The target is a NIPSNAP domain-containing protein.

Target sequence: MNLTCFIRYQIDPFQREAFQAYAEHWGRIIPRCGGHLLGYFLPHEGSNDIAWGLIGFDGLAAYEAYRARLKADPEGRENFQRAQRGRFILREERSFCEGVPGTLNLQPR

Starting minibinder: QSDEELEEFLENFDPRKAEYFRAYRRRYPGVVLDFEIFKAFYRRNADKIRSAEDFIEFFAPFP

The predicted pose of the binder on its target:
């Protein structure tokens, strides 16, 4: 079963660039820790403060192992600390959803 | 309230553990925890969570 974590961020709209850099760092770190990063998404039209991160896993056990690796990664810890210091994430909420087979087309070949 | 349900769950599991969640809430006030996901992870890892600091580290909002 393919599991996707949807992280909904409410960001400080005056710190959009800080969140973008945060996402770029995770773009390198998440895959080496075992997360199948589908993407980070900045607000464009509609809201000016809602961003998303989508990360796929082969079940909750894979997610738990990934979190342990992520938290032990020195660059991962630094990026986490950067967000805590910068306070550009005002609220975050994650949901775990099951992927519908054959519909996930975000990753390039 | 979601926080009240989480505290009650922790108190029923181990009365000392509600203090861990209160410390977590003070540390990460902007994080919304899903009650069902929280319960599943806490049950699988309860033996590794022996202090407020362990709780804060385990549930720290890494992606």
């Amino acid at each position: 079963m393919n599991l996707t974590c949807f992280i909904r961020y409410q960001i400080d709209p005056f710190q959009r660039e800080a969140f973008q850099a945060y996402a770029e760092h995770w773009g390198r770190i998440i895959p080496r820790c075992g997360g199948h990063l589908l993407g980070y998404f900045l607000p464009h039209e509609g809201s000016n403060d809602i961003a998303w991160g989508l990360i796929g896993f082969d079940g909750l056990a894979a997610y738990e192992a990934y979190r342990a690796r992520l938290k032990a990664d020195p660059e991962g810890r630094e990026n986490f600390q950067r967000a805590q210091r910068g306070r550009f994430i005002l609220r975050e909420e994650r949901s775990f959803c099951e992927g519908v087979p054959g519909t996930l087309n975000l990753q390039p070949r | 309230q979601s926080d009240e349900e989480l505290e009650e769950f922790l108190e029923n599991f181990d009365p000392r553990k509600a203090e861990y969640f209160r410390a977590y809430r003070r540390r990460y006030p902007g994080v919304v925890l899903d009650f069902e996901i929280f319960k599943a992870f806490y049950r699988r890892n309860a033996d590794k969570i022996r202090s407020a600091e362990d709780f804060i580290e385990f549930f720290a909002p890494f992606p």

All structures and binding effects described here come from computation, not experiment.

## Mutant 1: Tyr28

Problem: The binder's Tyr28 rests against the target's Phe80 and Gln84. What does changing tyrosine 28 to threonine do?

Solution: The mutant is predicted to bind more weakly, so the starting design remains the template, the best design so far. Thr28 makes no steady target contact, probably because it is too short.

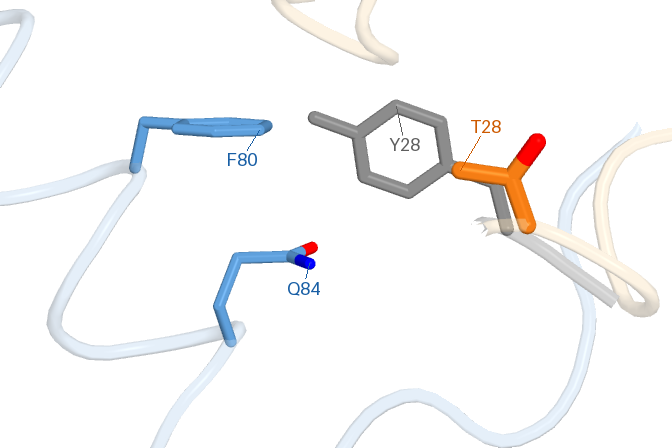
Tyrosine 28 (old side chain, gray) to threonine (new, orange), with target Phe80 and Gln84 in blue. Each close-up shows one of several predicted models, with close polar atoms joined by dashes; only those that persist from model to model count as bonds in the text.

## Mutant 2: Val32, Phe41, Pro61

Problem: Binder Val32 pairs backbones with target Glu92 and touches Glu93, Phe41 meets target Tyr63 and Glu64, and Pro61 lies against target Phe80. What if we change valine 32 to tryptophan, phenylalanine 41 to arginine and proline 61 to tyrosine?

Solution: The modelled interaction gets much weaker. The binder cannot be placed reliably, so contacts cannot tell us which substitution is responsible.

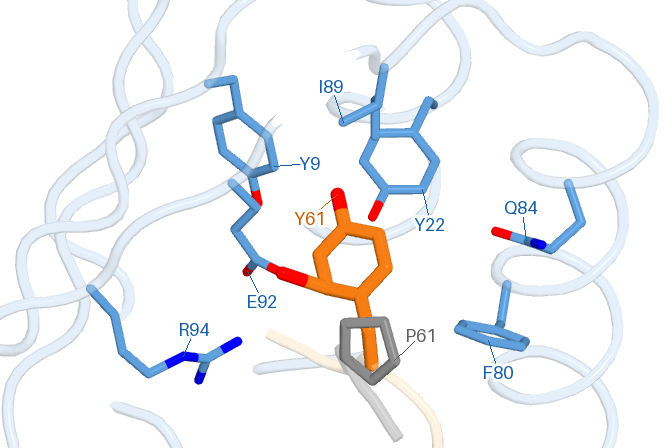
Proline 61 to tyrosine, with target Phe80, Glu92 and Arg94.

## Mutant 3: Phe58, Pro61, Phe62

Problem: Binder Phe58 makes backbone hydrogen bonds to target Arg67 and Lys71, Pro61 touches target Phe80, and Phe62 nestles among target Trp26, Leu70, Lys71, Arg77 and Phe80. What about phenylalanine 58 to asparagine, proline 61 to alanine and phenylalanine 62 to serine?

Solution: This is a far poorer predicted binder, with no dependable bound structure. Losing so much nonpolar surface is a plausible cause.

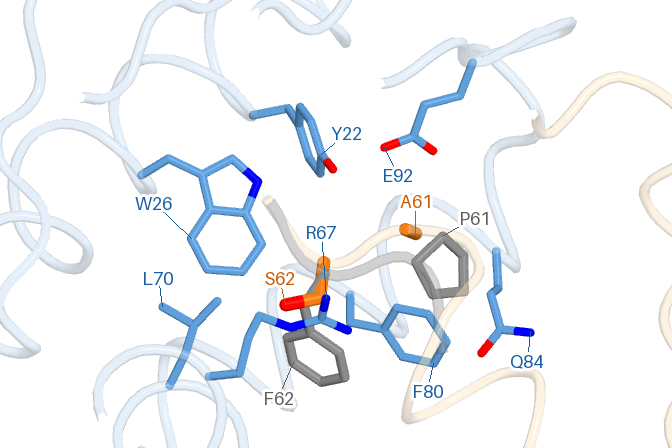
Phenylalanine 62 to serine and proline 61 to alanine, with target Trp26, Leu70 and Phe80.

## Mutant 4: Pro61

Problem: Pro61, in the binder's tail, touches target Phe80. How does proline 61 to methionine fare?

Solution: Predicted binding is much weaker. Met61 contacts target Glu92 instead, while binder Val31 loses its contact there. Proline's rigid ring probably shapes the tail to fit against Phe80.

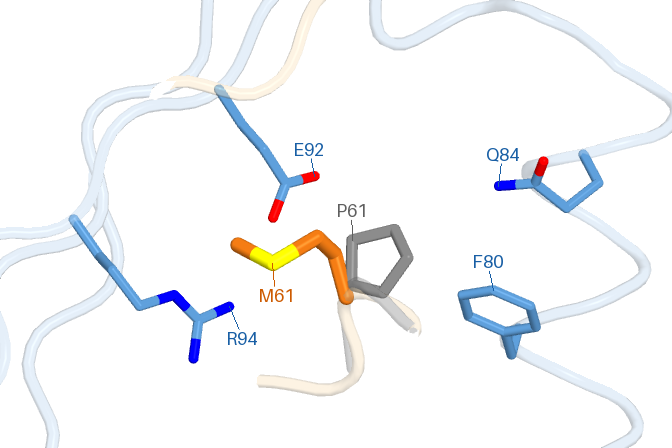
Proline 61 to methionine, with target Phe80 and Glu92.

## Mutant 5: Phe62

Problem: Binder Phe62 fills the target pocket around Trp26, its backbone bonding to target Arg67 and Arg94. What follows from phenylalanine 62 to tyrosine?

Solution: The modelled interaction is essentially unchanged, and the template keeps phenylalanine. Tyr62 retains everything but the contact with target Arg77, suggesting that either aromatic ring fits.

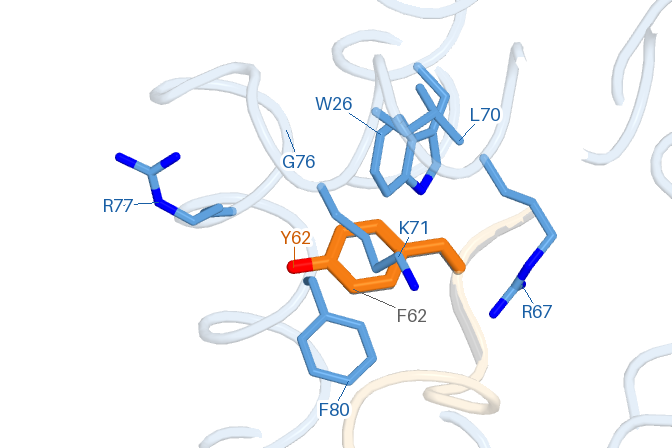
Phenylalanine 62 to tyrosine, with target Trp26, Leu70, Arg77 and Phe80.

## Mutant 6: Ala60

Problem: Binder Ala60 touches target Phe80 and bonds through its backbone to target Arg67. What does alanine 60 to methionine do?

Solution: Predicted binding stays about level, so alanine remains. Met60 makes the same contacts, and its extra length apparently adds little.

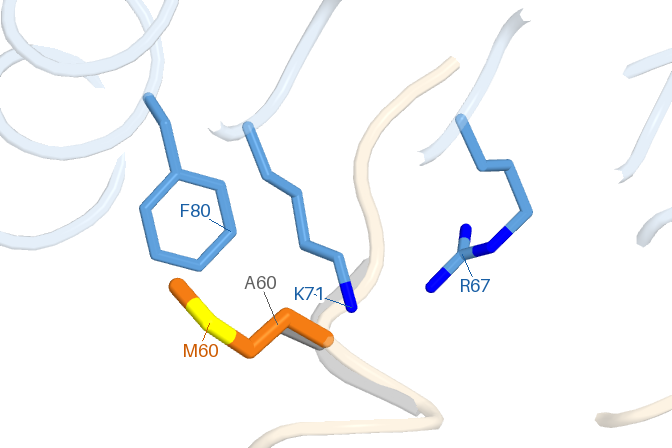
Alanine 60 to methionine, with target Arg67, Lys71 and Phe80.

## Mutant 7: Ile37

Problem: Ile37, on the binder's third helix, leans on target Phe96. What about isoleucine 37 to valine?

Solution: The mutant is predicted to bind about as tightly and is not adopted. Val37 touches target Phe96 and Leu60, so either branched nonpolar side chain seems adequate.

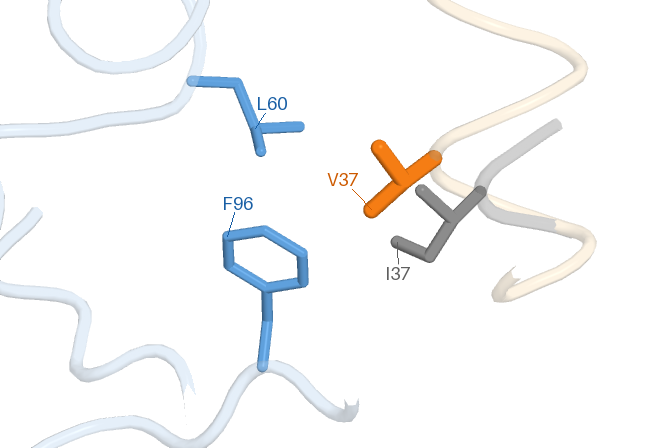
Isoleucine 37 to valine, with target Leu60 and Phe96.

## Mutant 8: Val32

Problem: The binder's loop residue Val32 runs along a target strand at Glu92 and Glu93. How does valine 32 to alanine fare?

Solution: Modelled binding hardly moves, and valine stays. Ala32 keeps both contacts, probably because backbone pairing asks little of the side chain.

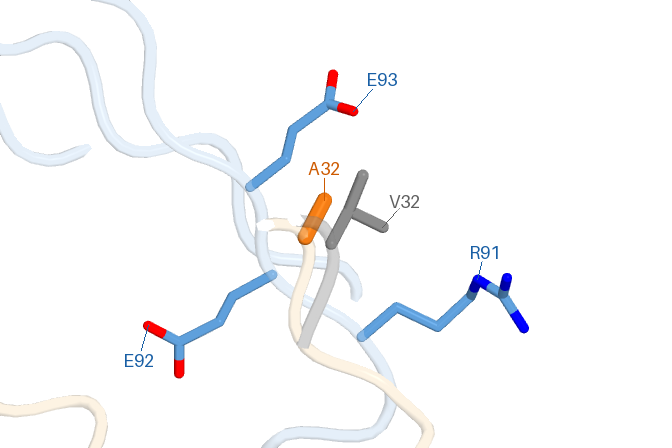
Valine 32 to alanine, with target Arg91, Glu92 and Glu93.

## Mutant 9: Phe41

Problem: Phe41, on the binder's third helix, meets a target helix at Tyr63 and Glu64. What does phenylalanine 41 to methionine do?

Solution: The mutant is predicted to bind more tightly and becomes the template. Met41 keeps both contacts and adds target Leu60. Binder Val32 gains a backbone bond with target Arg94, while binder Asp34 touches target Ser95 and bonds to the backbone of Phe96. Flexible methionine may fit better than a rigid ring, letting the nearby loop settle against the target strand.

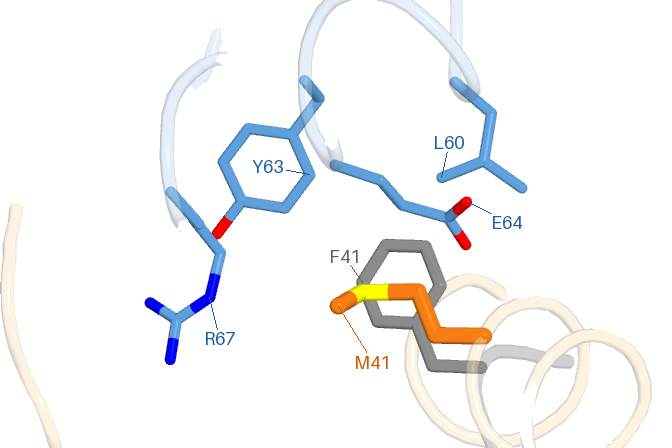
Phenylalanine 41 to methionine, with target Leu60, Tyr63 and Glu64.

## Mutant 10: Tyr28, Val31, Glu57

Problem: Binder Tyr28 touches target Phe80 and Gln84, Val31 touches target Glu92, and Glu57 forms a salt bridge with target Arg77. What if we change tyrosine 28 to alanine, valine 31 to isoleucine and glutamate 57 to leucine?

Solution: The result is a much poorer predicted binder. Ile31 keeps its contact, but Ala28 loses touch, the salt bridge disappears, and the strand contacts gained with Met41 go. Mutant 1 suggests that losing Tyr28 explains part of this.

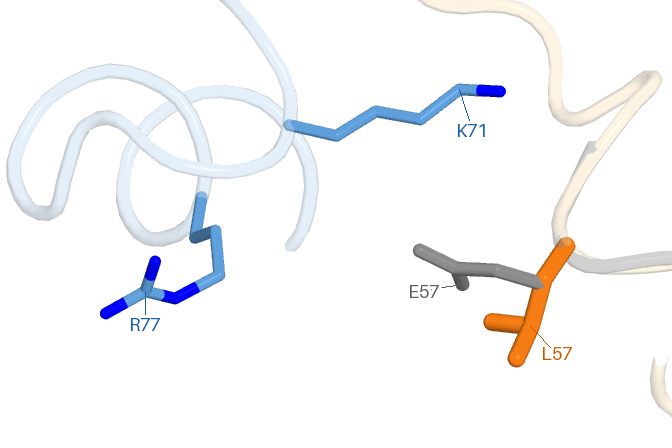
Glutamate 57 to leucine, with target Lys71 and Arg77.

## Mutant 11: Ala40, Phe58, Pro63

Problem: Binder Ala40 grazes target Leu60, Phe58 bonds to target Arg67 and Lys71, and Pro63 tucks against target Trp26, Ile30 and Leu70. What about alanine 40 to isoleucine, phenylalanine 58 to arginine and proline 63 to tryptophan?

Solution: The modelled interaction weakens sharply, and no reliable bound arrangement emerges. Added bulk or charge could be responsible, but the effects cannot be separated.

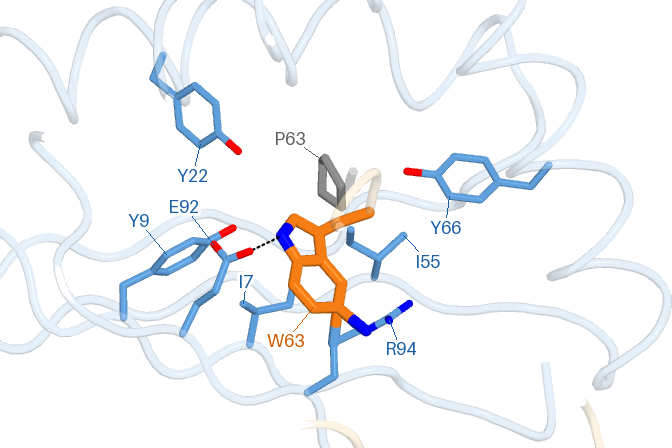
Proline 63 to tryptophan, with target Ile7, Ile55 and Tyr66.

## Mutant 12: Phe62 with Met41

Problem: Binder Phe62 still occupies the target's Trp26 pocket. How does phenylalanine 62 to tyrosine fare in the Met41 template?

Solution: Predicted binding is again about the same, leaving the template unchanged. Tyr62 keeps all the pocket contacts, though binder Glu57 loses its salt bridge to target Arg77, which therefore looks dispensable.

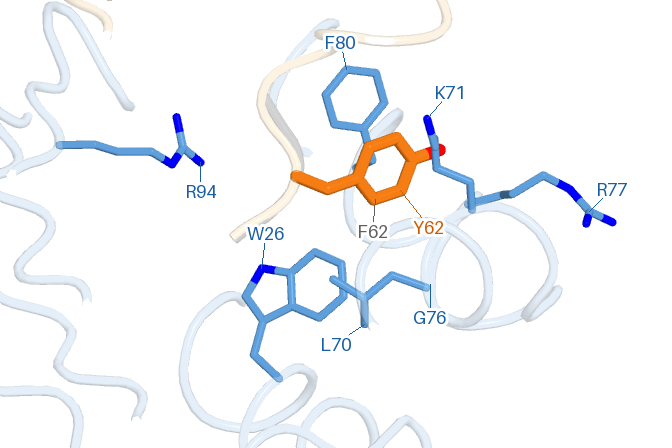
Phenylalanine 62 to tyrosine, with target Trp26, Lys71 and Arg77.

## Mutant 13: Ile37 with Met41

Problem: Binder Ile37 touches target Phe96, one helical turn from Met41. What does isoleucine 37 to valine do here?

Solution: It gives a comparable predicted binder, and isoleucine stays. Val37 still reaches Phe96, which seems sufficient even though binder Arg44 loses contact with target Leu60.

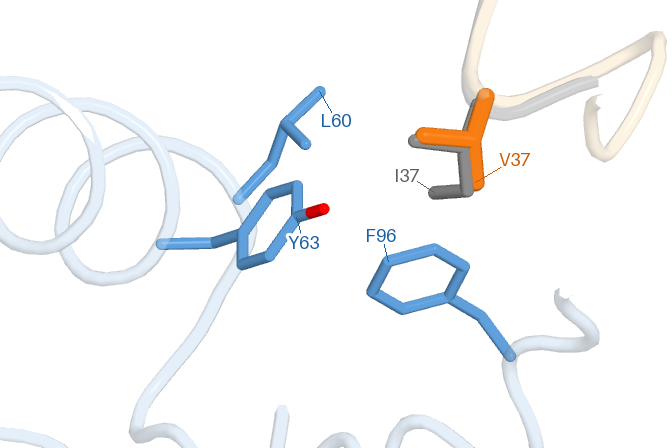
Isoleucine 37 to valine, with target Leu60, Tyr63 and Phe96.

## Mutant 14: Leu6, Leu33, Phe62

Problem: Binder Leu6 has no lasting target contact, Leu33 brushes target Arg94, and Phe62 fills the pocket. What if we change leucine 6 to isoleucine, leucine 33 to methionine and phenylalanine 62 to tyrosine?

Solution: The modelled interaction gets stronger, and all three substitutions enter the template. Ile6 and Met33 gain no contacts, while Tyr62 keeps its packing but loses the backbone bond to target Arg67. The contacts do not explain the gain, and no single substitution can be credited.

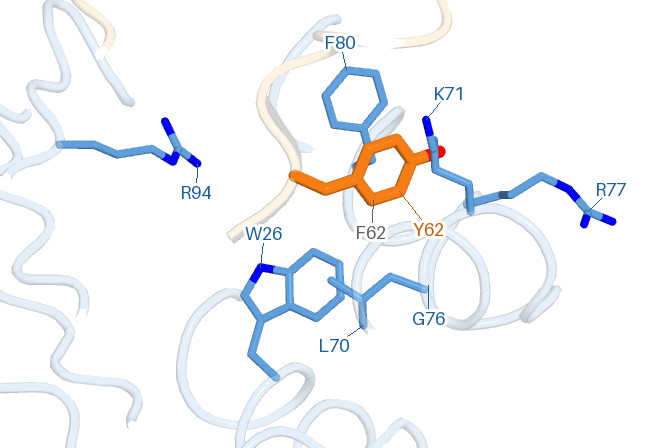
Phenylalanine 62 to tyrosine, with target Trp26, Phe80 and Arg94.

## Mutant 15: Ala60

Problem: Binder Ala60 now makes only its backbone bond to target Arg67. What about alanine 60 to tyrosine?

Solution: The mutant is predicted to bind more weakly. Tyr60 adds contacts with target Arg67 and Lys71, but binder Phe58 loses its bond to Lys71 and binder Tyr28 leaves target Gln84. Unlike flexible methionine, the ring may nudge its neighbours out of position.

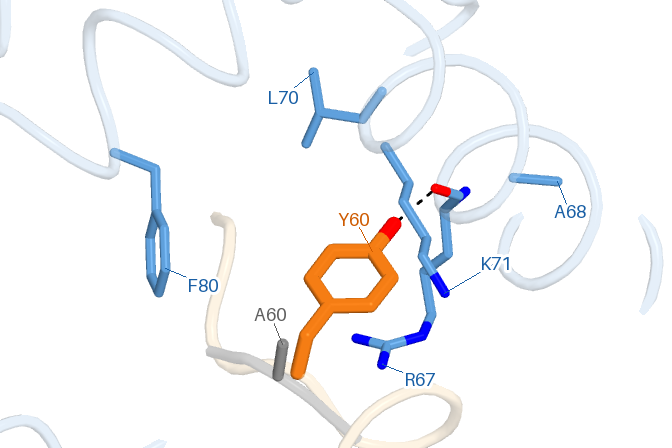
Alanine 60 to tyrosine, with target Arg67 and Lys71.

## Mutant 16: Val32, Phe58, Pro63

Problem: Binder Val32 pairs with target Glu92 and Arg94, Phe58 bonds to target Arg67 and Lys71, and Pro63 meets target Trp26, Ile30 and Leu70. What follows from valine 32 to tyrosine, phenylalanine 58 to arginine and proline 63 to phenylalanine?

Solution: Predicted binding is far weaker. Tyr32 keeps the pairing, but Arg58 loses target Lys71, and Phe63 moves to target Ile7, Ile55, Tyr66 and Arg94. Binder Tyr62 also loses target Trp26 and Arg94, suggesting a displaced tail.

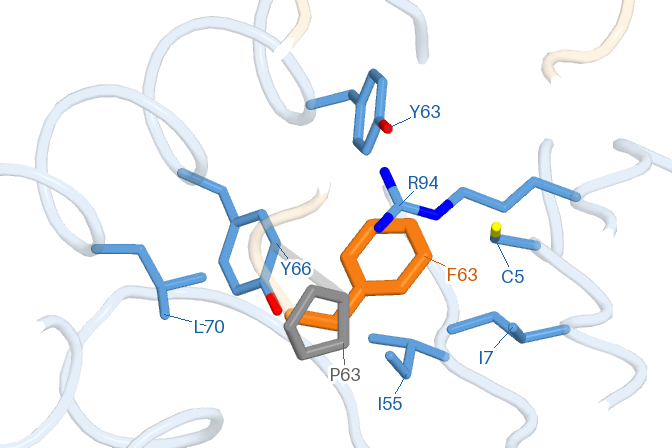
Proline 63 to phenylalanine, with target Ile7, Ile55, Tyr66 and Arg94.

## Mutant 17: Phe58

Problem: Phe58, on the binder's fourth helix, bonds through its backbone to target Arg67 and Lys71. What does phenylalanine 58 to isoleucine do?

Solution: The modelled interaction gets much weaker. Ile58 keeps both bonds, yet binder Asp34 loses target Ser95 and Phe96. The ring may support the binder's own fold, which would fit the poor predictions for every mutant that replaces it.

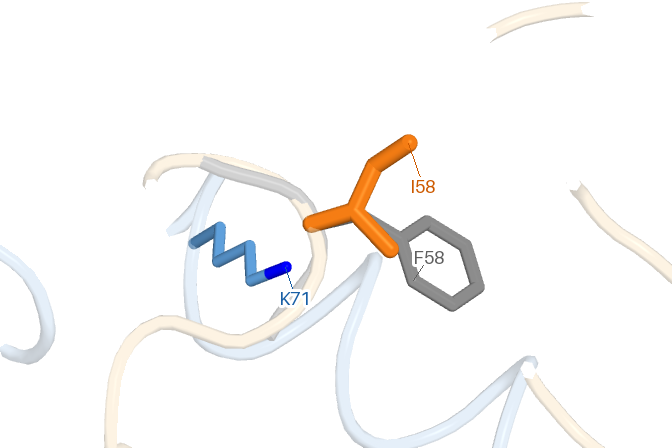
Phenylalanine 58 to isoleucine, with target Lys71.

## What this target wants

The best design is mutant 14, predicted to bind far more tightly than the start. It carries leucine 6 to isoleucine, leucine 33 to methionine, phenylalanine 41 to methionine and phenylalanine 62 to tyrosine.

Final sequence: QSDEEIEEFLENFDPRKAEYFRAYRRRYPGVVMDFEIFKAMYRRNADKIRSAEDFIEFFAPYP

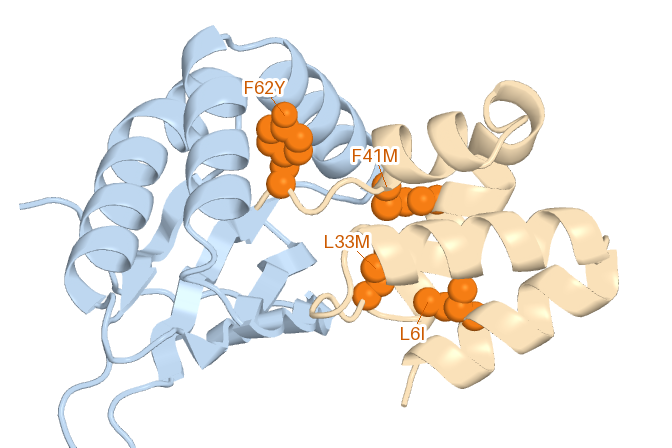
The final complex, with the target pale blue, the binder pale orange and the substituted side chains as orange spheres.

The predictions favor a binder tail with phenylalanine or tyrosine at 62, flanked by prolines, against target Trp26, Leu70 and Phe80. They also favor keeping binder Tyr28, which reaches target Phe80 and Gln84, and binder Phe58, whose ring probably acts indirectly.

Against target Leu60, Tyr63 and Glu64, methionine is preferred over phenylalanine at binder position 41, with binder Arg44 and Asn45 bonding to Glu64 nearby. Binder residues 30 to 34 follow the target strand from Glu92 to Phe96, largely through backbone hydrogen bonds. Valine or alanine serves at binder position 32, isoleucine or valine at 37, and alanine or methionine at 60.

The predictions disfavor shrinking the binder's Tyr28, replacing Phe58 or Pro61, and putting tyrosine at 60. Large rings at 63 also look risky, although they appear only alongside other substitutions.